Interface mutants of a minibinder designed against GldH

Target, gliding motility-associated lipoprotein GldH from Phocaeicola: MAANTHIGSLSKQYHLSLLRPVPLDGWDKSDTLVYTLPNSIPTGNYEAEIGIRYQESYPYRDIWLEVSHNTKDTLTYVTDTLQLFLVDEAGNKTGNGLCGLYQCDLPYKASIPIRTEGSARTFRIVHIMTDNPLTGISDIGIRLRKPENQ

Starting minibinder, 70 residues: MEFLKKMTKEELKKLIKILAKSYFNAAAEEKRLKEEGKEEEAEIIHKIKQVIMETRHGAFEVIEEIEANQ

Predicted complex (target, then binder):
């Protein structure tokens, strides 16, 4: 239902989009965000992006994250350390402005295997900035789409 | 939050701004209650902050759906 309701738009089509809010007054490092894939997501290889909504007052040009997933083998988590830039080379904020926030979708991986069916397939996100709690992030999550969309 | 889907994009934008203000007002009250040792009351406000946060997130999601269909 939800994935199909996005077909026919001029924007990117995602097979799945899972963003979650974080506390506006601070996102603590101990607050691991957990995203469980619905059982309806078929096995395959997916392009993955990190979706972020952040406040104009966010003071850094980047954000450091640990992103983990067990989508290949539910018994084993693969953990990646990411540095995601929220500004371009000129220092201008990227993404679309909306209600005092910026929203951007940043590359994470060109291909993530999703192999297990009927198991709890999850992504996990935690920030690893030196500031804790981290202020200025409104929402964050995972967006997945098939790379052979031709 | 099916009521969000009945709102216009402009109403949703207004709601998002109002809920941010409401969130920080609640955060200030939570802090005050903790300083006064009123932990049970502070926990109730904490839950209200979570509802505000989820509603605001839902409003962004509905706006995104509206824009995807344009």
């Amino acid at each position: 239902m939800a994935a199909n309701t996005h077909i026919g738009s001029l924007s990117k089509q995602y097979h799945l989009s899972l963003l979650r809010p974080v506390p506006l007054d601070g996102w603590d490092k101990s607050d691991t965000l957990v995203y469980t894939l619905p059982n309806s997501i078929p096995t395959g290889n997916y392009e993955a992006e990190i979706g972020i909504r952040y406040q104009e007052s966010y003071p850094y040009r980047d954000i450091w994250l640990e992103v983990s997933h067990n989508t290949k083998d539910t018994l084993t988590y693969v953990t990646d350390t990411l540095q995601l830039f929220l500004v371009d080379e000129a220092g201008n904020k990227t993404g679309n402005g909306l209600c005092g926030l910026y929203q951007c979708d940043l590359p994470y991986k060109a291909s993530i295997p999703i192999r297990t069916e009927g198991s709890a397939r999850t992504f996990r996100i935690v920030h690893i900035m030196t500031d804790n709690p981290l202020t200025g992030i409104s929402d964050i999550g995972i967006r997945l789409r098939k790379p052979e969309n031709q | 939050m099916e009521f969000l889907k009945k709102m216009t994009k402009e109403e949703l934008k207004k709601l998002i701004k109002i809920l941010a203000k409401s969130y920080f007002n609640a955060a200030a009250e939570e802090k005050r209650l903790k300083e006064e040792g009123k932990e049970e009351e502070a926990e109730i406000i904490h839950k209200i902050k979570q509802v505000i946060m989820e509603t605001r997130h839902g409003a962004f999601e509905v706006i995104e759906e509206i824009e995807a269909n344009q």

The site comprised target strands bearing Pro21, Arg53, Asp139 and Arg143, together with loops around Leu24 and Cys99. Binder helix 2 lay mainly against the loops, and helix 3 crossed the strands. All structures and binding effects described here were computed, not measured. Each mutant was built on and compared with the parent sequence, meaning the best design up to that point.

The E54Y/A68V mutant, altered in helix 3, was expected to bind more tightly than the starting design and became the parent sequence. Tyr54 lay against target Pro21, as glutamate had, while position 68 exchanged a backbone hydrogen bond to target Ser9 for a glancing contact with Ile7. An aromatic ring may suit proline, but neither mutation was tested alone.

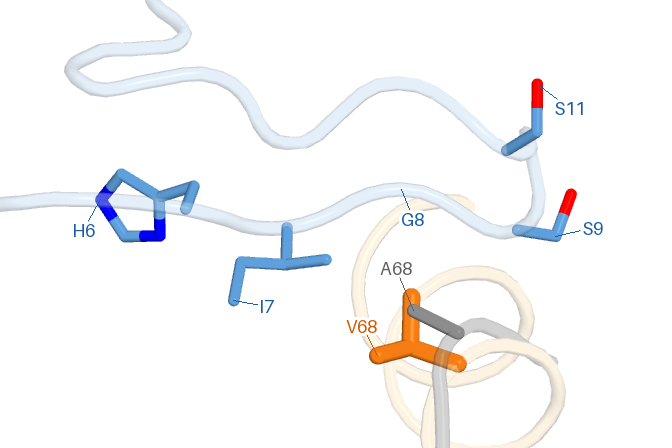
A68V near target Ile7 and Ser9, with the old side chain gray, the new one orange and target residues blue. In every panel, a dashed line is a polar contact in that particular model; the description keeps to bonds found in a majority of the models.

Next to the parent sequence, F60A/E61D in helix 3 was predicted to bind far worse. Phe60 had rested on target Arg53, Leu98 and Leu101, and Glu61 had formed a salt bridge with that arginine. The mutant could not be placed reliably, perhaps because the shorter side chains sacrificed both packing and charge pairing.

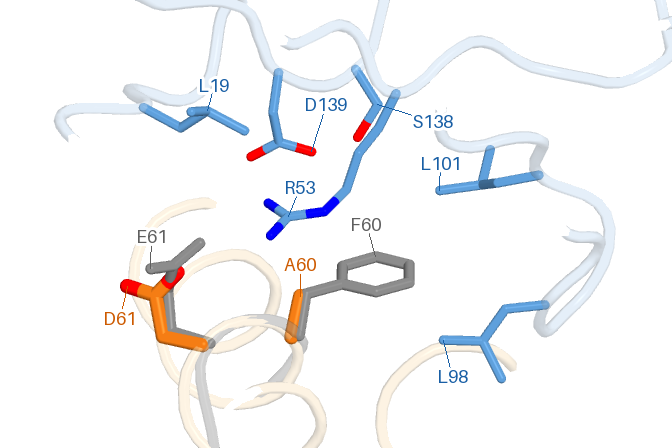
F60A/E61D laid onto the parent pose, near target Arg53, Leu98 and Leu101.

By prediction, Y23L/E64P made binding much weaker. Tyr23 in helix 2 had covered target Pro23 to Asp25, hydrogen bonding to Asp25 and the Leu24 backbone. Glu64 in helix 3 had paired with target Arg53 and Arg143 and hydrogen bonded to Gln103. No dependable pose emerged; leucine's lack of a hydroxyl, the lost charge and proline's disruption of helices could all have contributed.

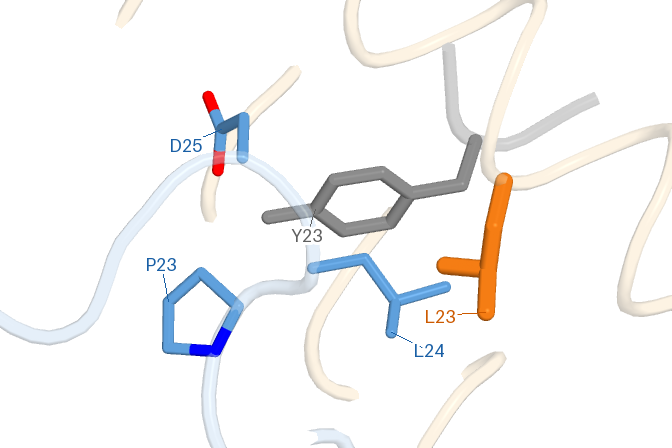
Y23L beside target Pro23, Leu24 and Asp25.

E61R/E67M, in helix 3, was expected to bind far more weakly than the parent sequence. Its placement was uncertain. Because Glu67 had made no lasting contact, the likelier cause was a positive charge at position 61 facing target Arg53, although the mutations were not separated.

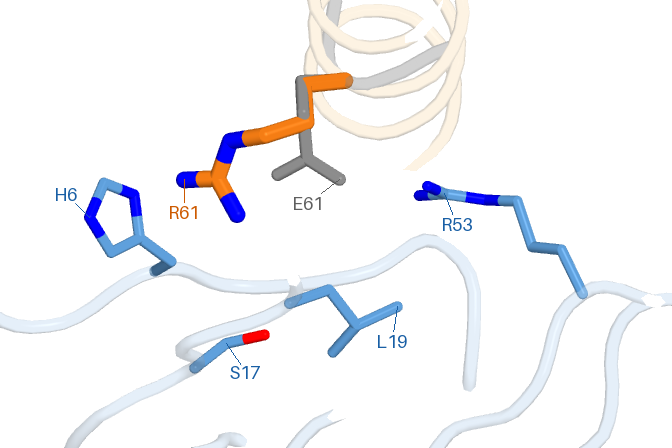
E61R laid onto the parent pose, near target Leu19 and Arg53.

Against the parent sequence, E64R alone was modelled as binding worse. The binder adopted a different pose, in which Arg64 only grazed target Leu98 and Gln103. Reversing the charge presumably turned attraction to target Arg53 and Arg143 into repulsion.

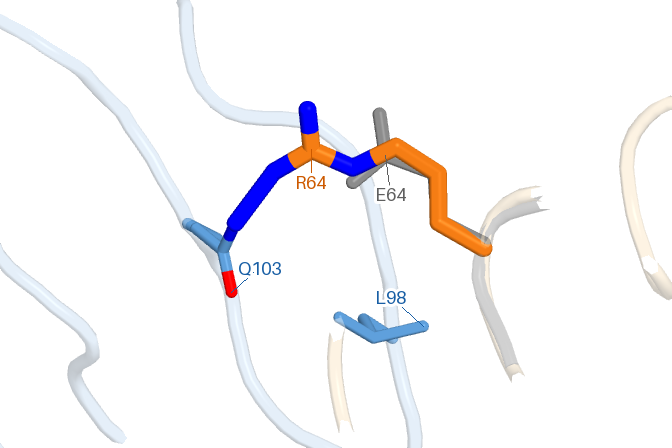
E64R near target Leu98 and Gln103, with the parent laid onto the new pose.

E64L/E67W made predicted binding much weaker. Leu64 merely brushed target Arg53 and Gln103, Trp67 found no stable partner, and binder Lys13 lost contact with target Leu98. Leucine cannot replace glutamate's salt bridges, which may account for the decline.

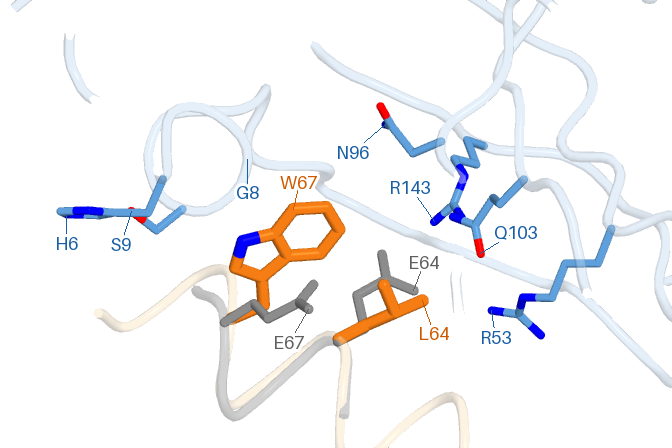
E64L/E67W near target Arg53, Asn96, Gln103 and Arg143.

The helix 3 mutant H57V was expected to bind less tightly than the parent sequence. His57 had lain along target Leu19, Arg20 and Pro21, hydrogen bonding to the Leu19 backbone and Asp139. In an altered pose, Val57 retained only packing against target Leu19, suggesting that the position needed a polar group.

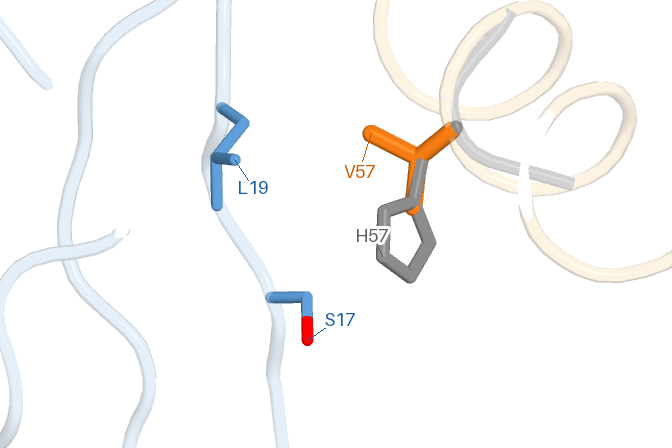
H57V near target Ser17 and Leu19, with the parent laid onto the new pose.

Relative to the parent sequence, K13M/Y23K in helix 2 was computed to bind far worse. Met13 preserved the contacts with target Leu98 and Cys99, whereas Lys23 touched only target Leu24 and lost tyrosine's hydrogen bonds, making it the more probable cause. Around that target leucine, binder Ile52 and Met53 replaced Phe24 and Arg56.

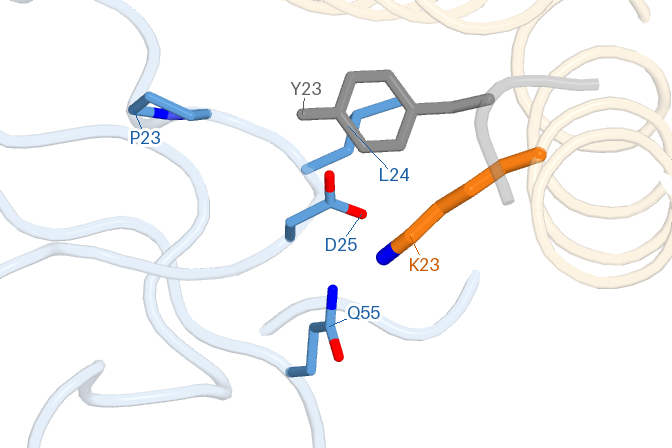
Y23K beside target Pro23, Leu24, Asp25 and Gln55.

In the calculations, Y23V/E67R greatly weakened binding. Val23 reached only target Asp25, without a hydrogen bond, and Arg67 skimmed target Asn96. Binder Ala27 gained contact with target Asp25, while Arg56 left target Leu24. Every replacement of Tyr23 had thus accompanied a large predicted loss, though always alongside another mutation.

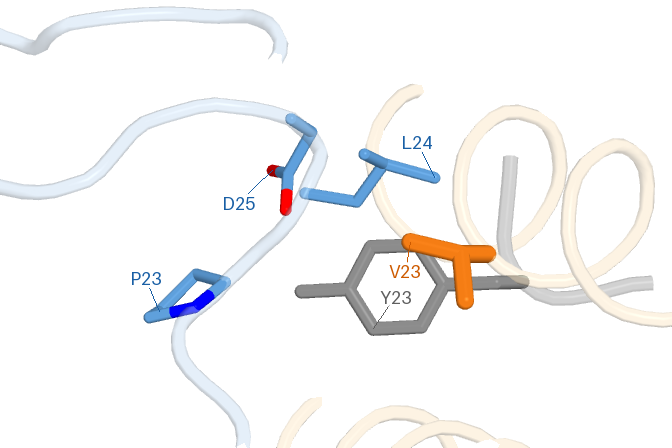
Y23V beside target Pro23, Leu24 and Asp25.

F60D/E61P was expected to bind much more weakly than the parent sequence. No bound arrangement could be trusted. Aspartate would put a charge against target Leu98 and Leu101, while proline would remove a salt bridge to target Arg53 and probably distort helix 3.

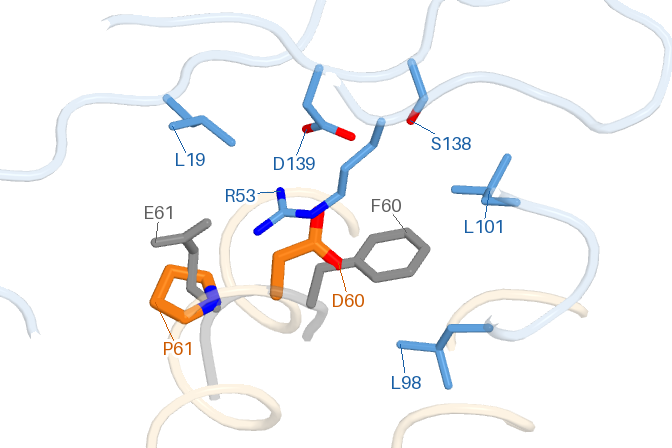
F60D/E61P laid onto the parent pose, near target Arg53, Leu98 and Leu101.

Compared with the parent sequence, E61D alone was predicted to bind worse. The pose changed, and Asp61 held no consistent contact, possibly being too short to reach target Arg53. The loss was smaller than for F60A/E61D, implying that removal of Phe60 had carried its own cost.

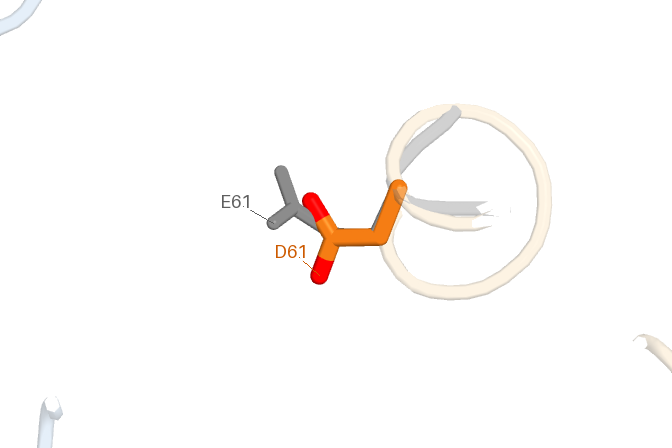
E61D, with the parent laid onto the new pose.

E64W made computed binding far weaker. Trp64 lay against target Gln103 without the former salt bridges, and binder Ile16 separated from target Cys99. Bulk apparently could not substitute for a negative charge beside the target's arginines.

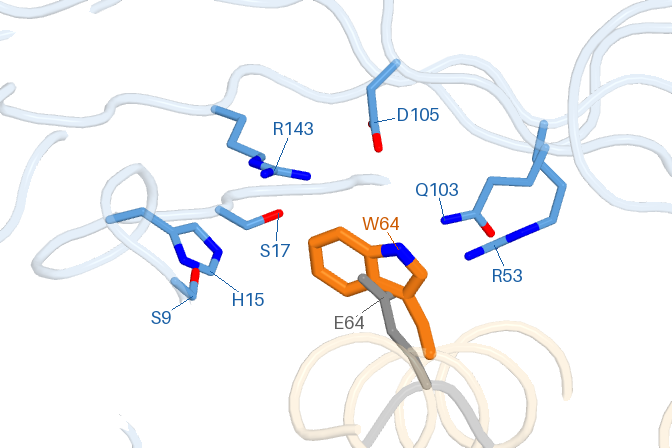
E64W near target Arg53, Gln103 and Arg143.

H57T was expected to bind more tightly than the parent sequence and was carried forward. Thr57 kept the contact with target Pro21 and the hydrogen bond to Asp139, and binder Tyr54 gained a hydrogen bond to target Arg20. Since the similarly sized valine had fared worse, the hydroxyl probably mattered. The contacts did not fully explain the advantage over histidine, as binder Lys49 and Glu61 lost their salt bridges and Met53 left target Val22.

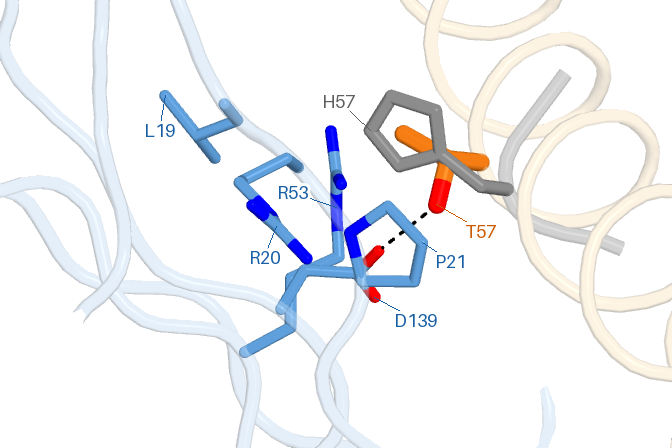
H57T near target Leu19, Arg20, Pro21 and Asp139.

Next to this parent sequence, A20L/F24L in helix 2 was predicted to bind better, and both mutations were kept. Ala20 had scarcely reached target Leu24, whereas Leu20 settled on target Gly100 and Leu101. Binder position 24 gave up target Leu24 and Asp25 for a faint contact with Gln55. Binder Lys17 met target Cys99, and binder Ala27 met target Asp25. The added packing may have outweighed the loss of Tyr54's hydrogen bond and the approach of binder Glu30 to the like-charged Asp25, but neither mutation could be credited alone.

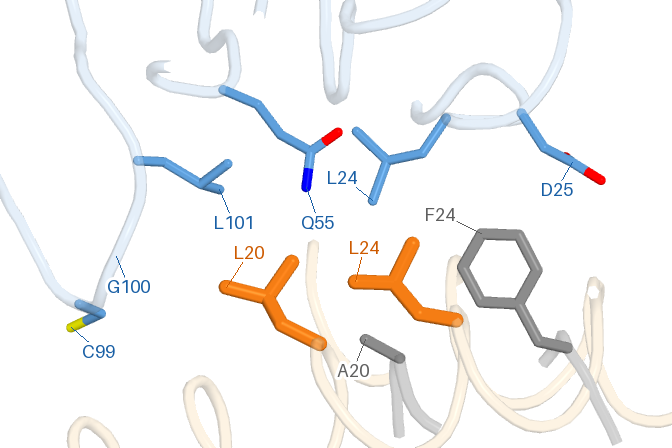
A20L/F24L near target Leu24, Gln55, Gly100 and Leu101.

By prediction, L20Y/F60I made binding weaker. Tyr20 contacted target Leu24 and Gln55 instead of Gly100 and Leu101, while Ile60 kept target Arg53 and Leu101 but lost Leu98 and Cys99. Poorer coverage of this nonpolar patch seemed to outweigh the return of binder Glu61's salt bridge.

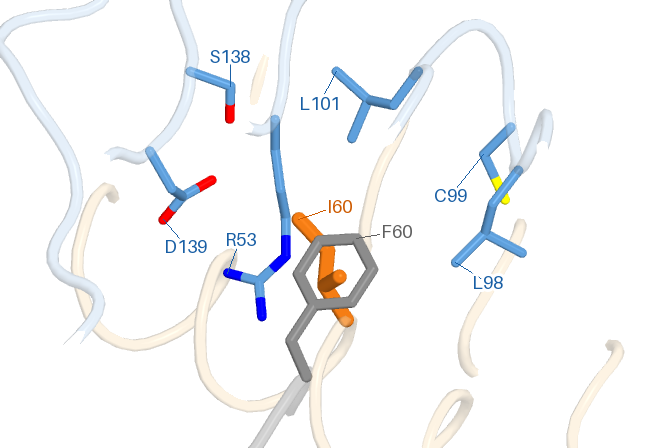
F60I near target Arg53, Leu98, Cys99 and Leu101.

M53D/R56N, in helix 3, was expected to bind far less tightly than the parent sequence. Met53 had rested on target Pro21, and Arg56 had hydrogen bonded to the backbone and side chain of target Ser138. Shorter polar residues might manage neither role, although the mutant gave no reliable complex to inspect.

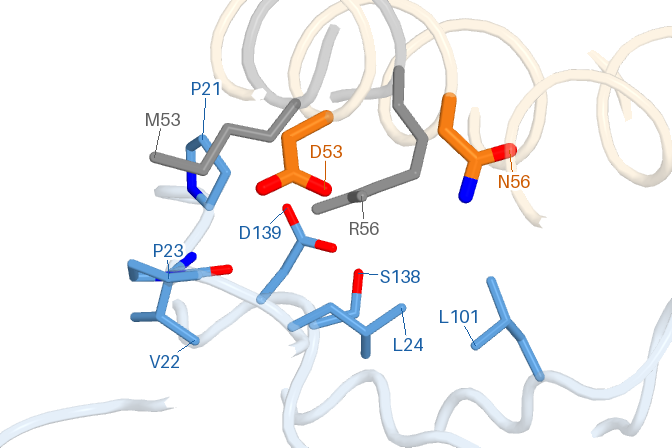
M53D/R56N near target Pro21, Leu24 and Ser138.

Against the parent sequence, M53W was modelled as binding worse. Trp53 hydrogen bonded to the target Val22 backbone and touched target Leu24 and Ser138, but the pose shifted. Binder Tyr23, Tyr54 and Arg56 lost their respective contacts with target Pro23, Pro21 and the Ser138 backbone, suggesting that the large ring displaced its neighbours.

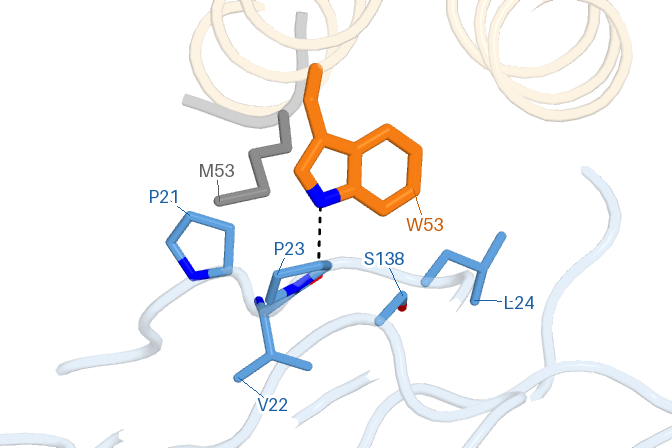
M53W near target Pro21, Val22, Leu24 and Ser138.

Y54E/T57H left predicted binding about the same, and the parent sequence was retained. His57 regained target Leu19 and Arg20, while Glu54 lacked tyrosine's contact with target Pro21. Binder Arg56 gained a hydrogen bond to the target Val22 backbone, and Glu64 lost one to target Gln103. These changes may have offset one another.

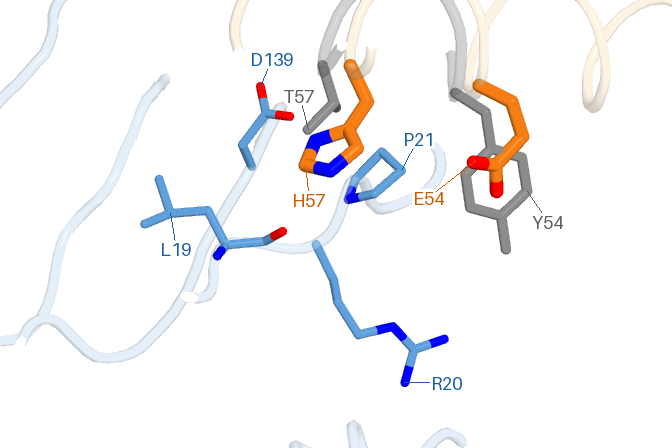
Y54E/T57H near target Leu19, Arg20, Pro21 and Asp139.

The best design carried A20L, F24L, E54Y, H57T and A68V. It was predicted to bind far better than the starting design, with a confidently modelled interface.

Its sequence was: MEFLKKMTKEELKKLIKILLKSYLNAAAEEKRLKEEGKEEEAEIIHKIKQVIMYTRTGAFEVIEEIEVNQ

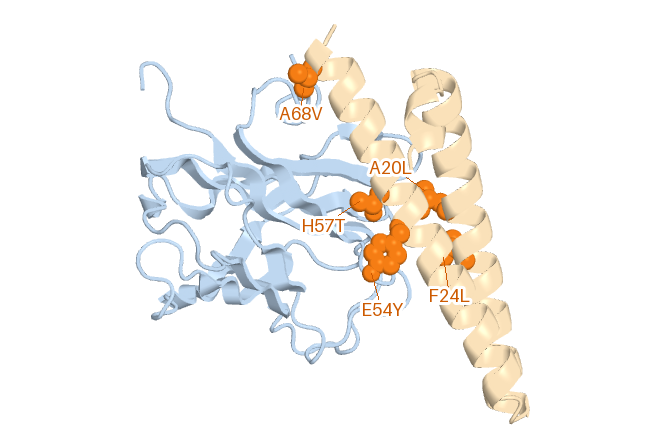
The final complex, with the target pale blue, the binder pale orange and side chains differing from the start as orange spheres.

Overall, the predictions favored a binder with Tyr23 hydrogen bonding to the target loop at Asp25, an aromatic Phe60 against target Leu98 and Leu101, and an acidic Glu64 facing target Arg53 and Arg143. Around these, they favored leucines at binder positions 20 and 24 as a pair, a flexible Met53 and possibly Tyr54 against target Pro21, a long Arg56 reaching target Ser138, and a residue at position 57 able to hydrogen bond to target Asp139. Glutamate was preferred to aspartate at binder position 61, although its salt bridge did not persist. The predictions disfavored mutants that replaced Tyr23, shrank Phe60, neutralized or reversed the charge of Glu64, crowded position 53, or introduced proline into helix 3.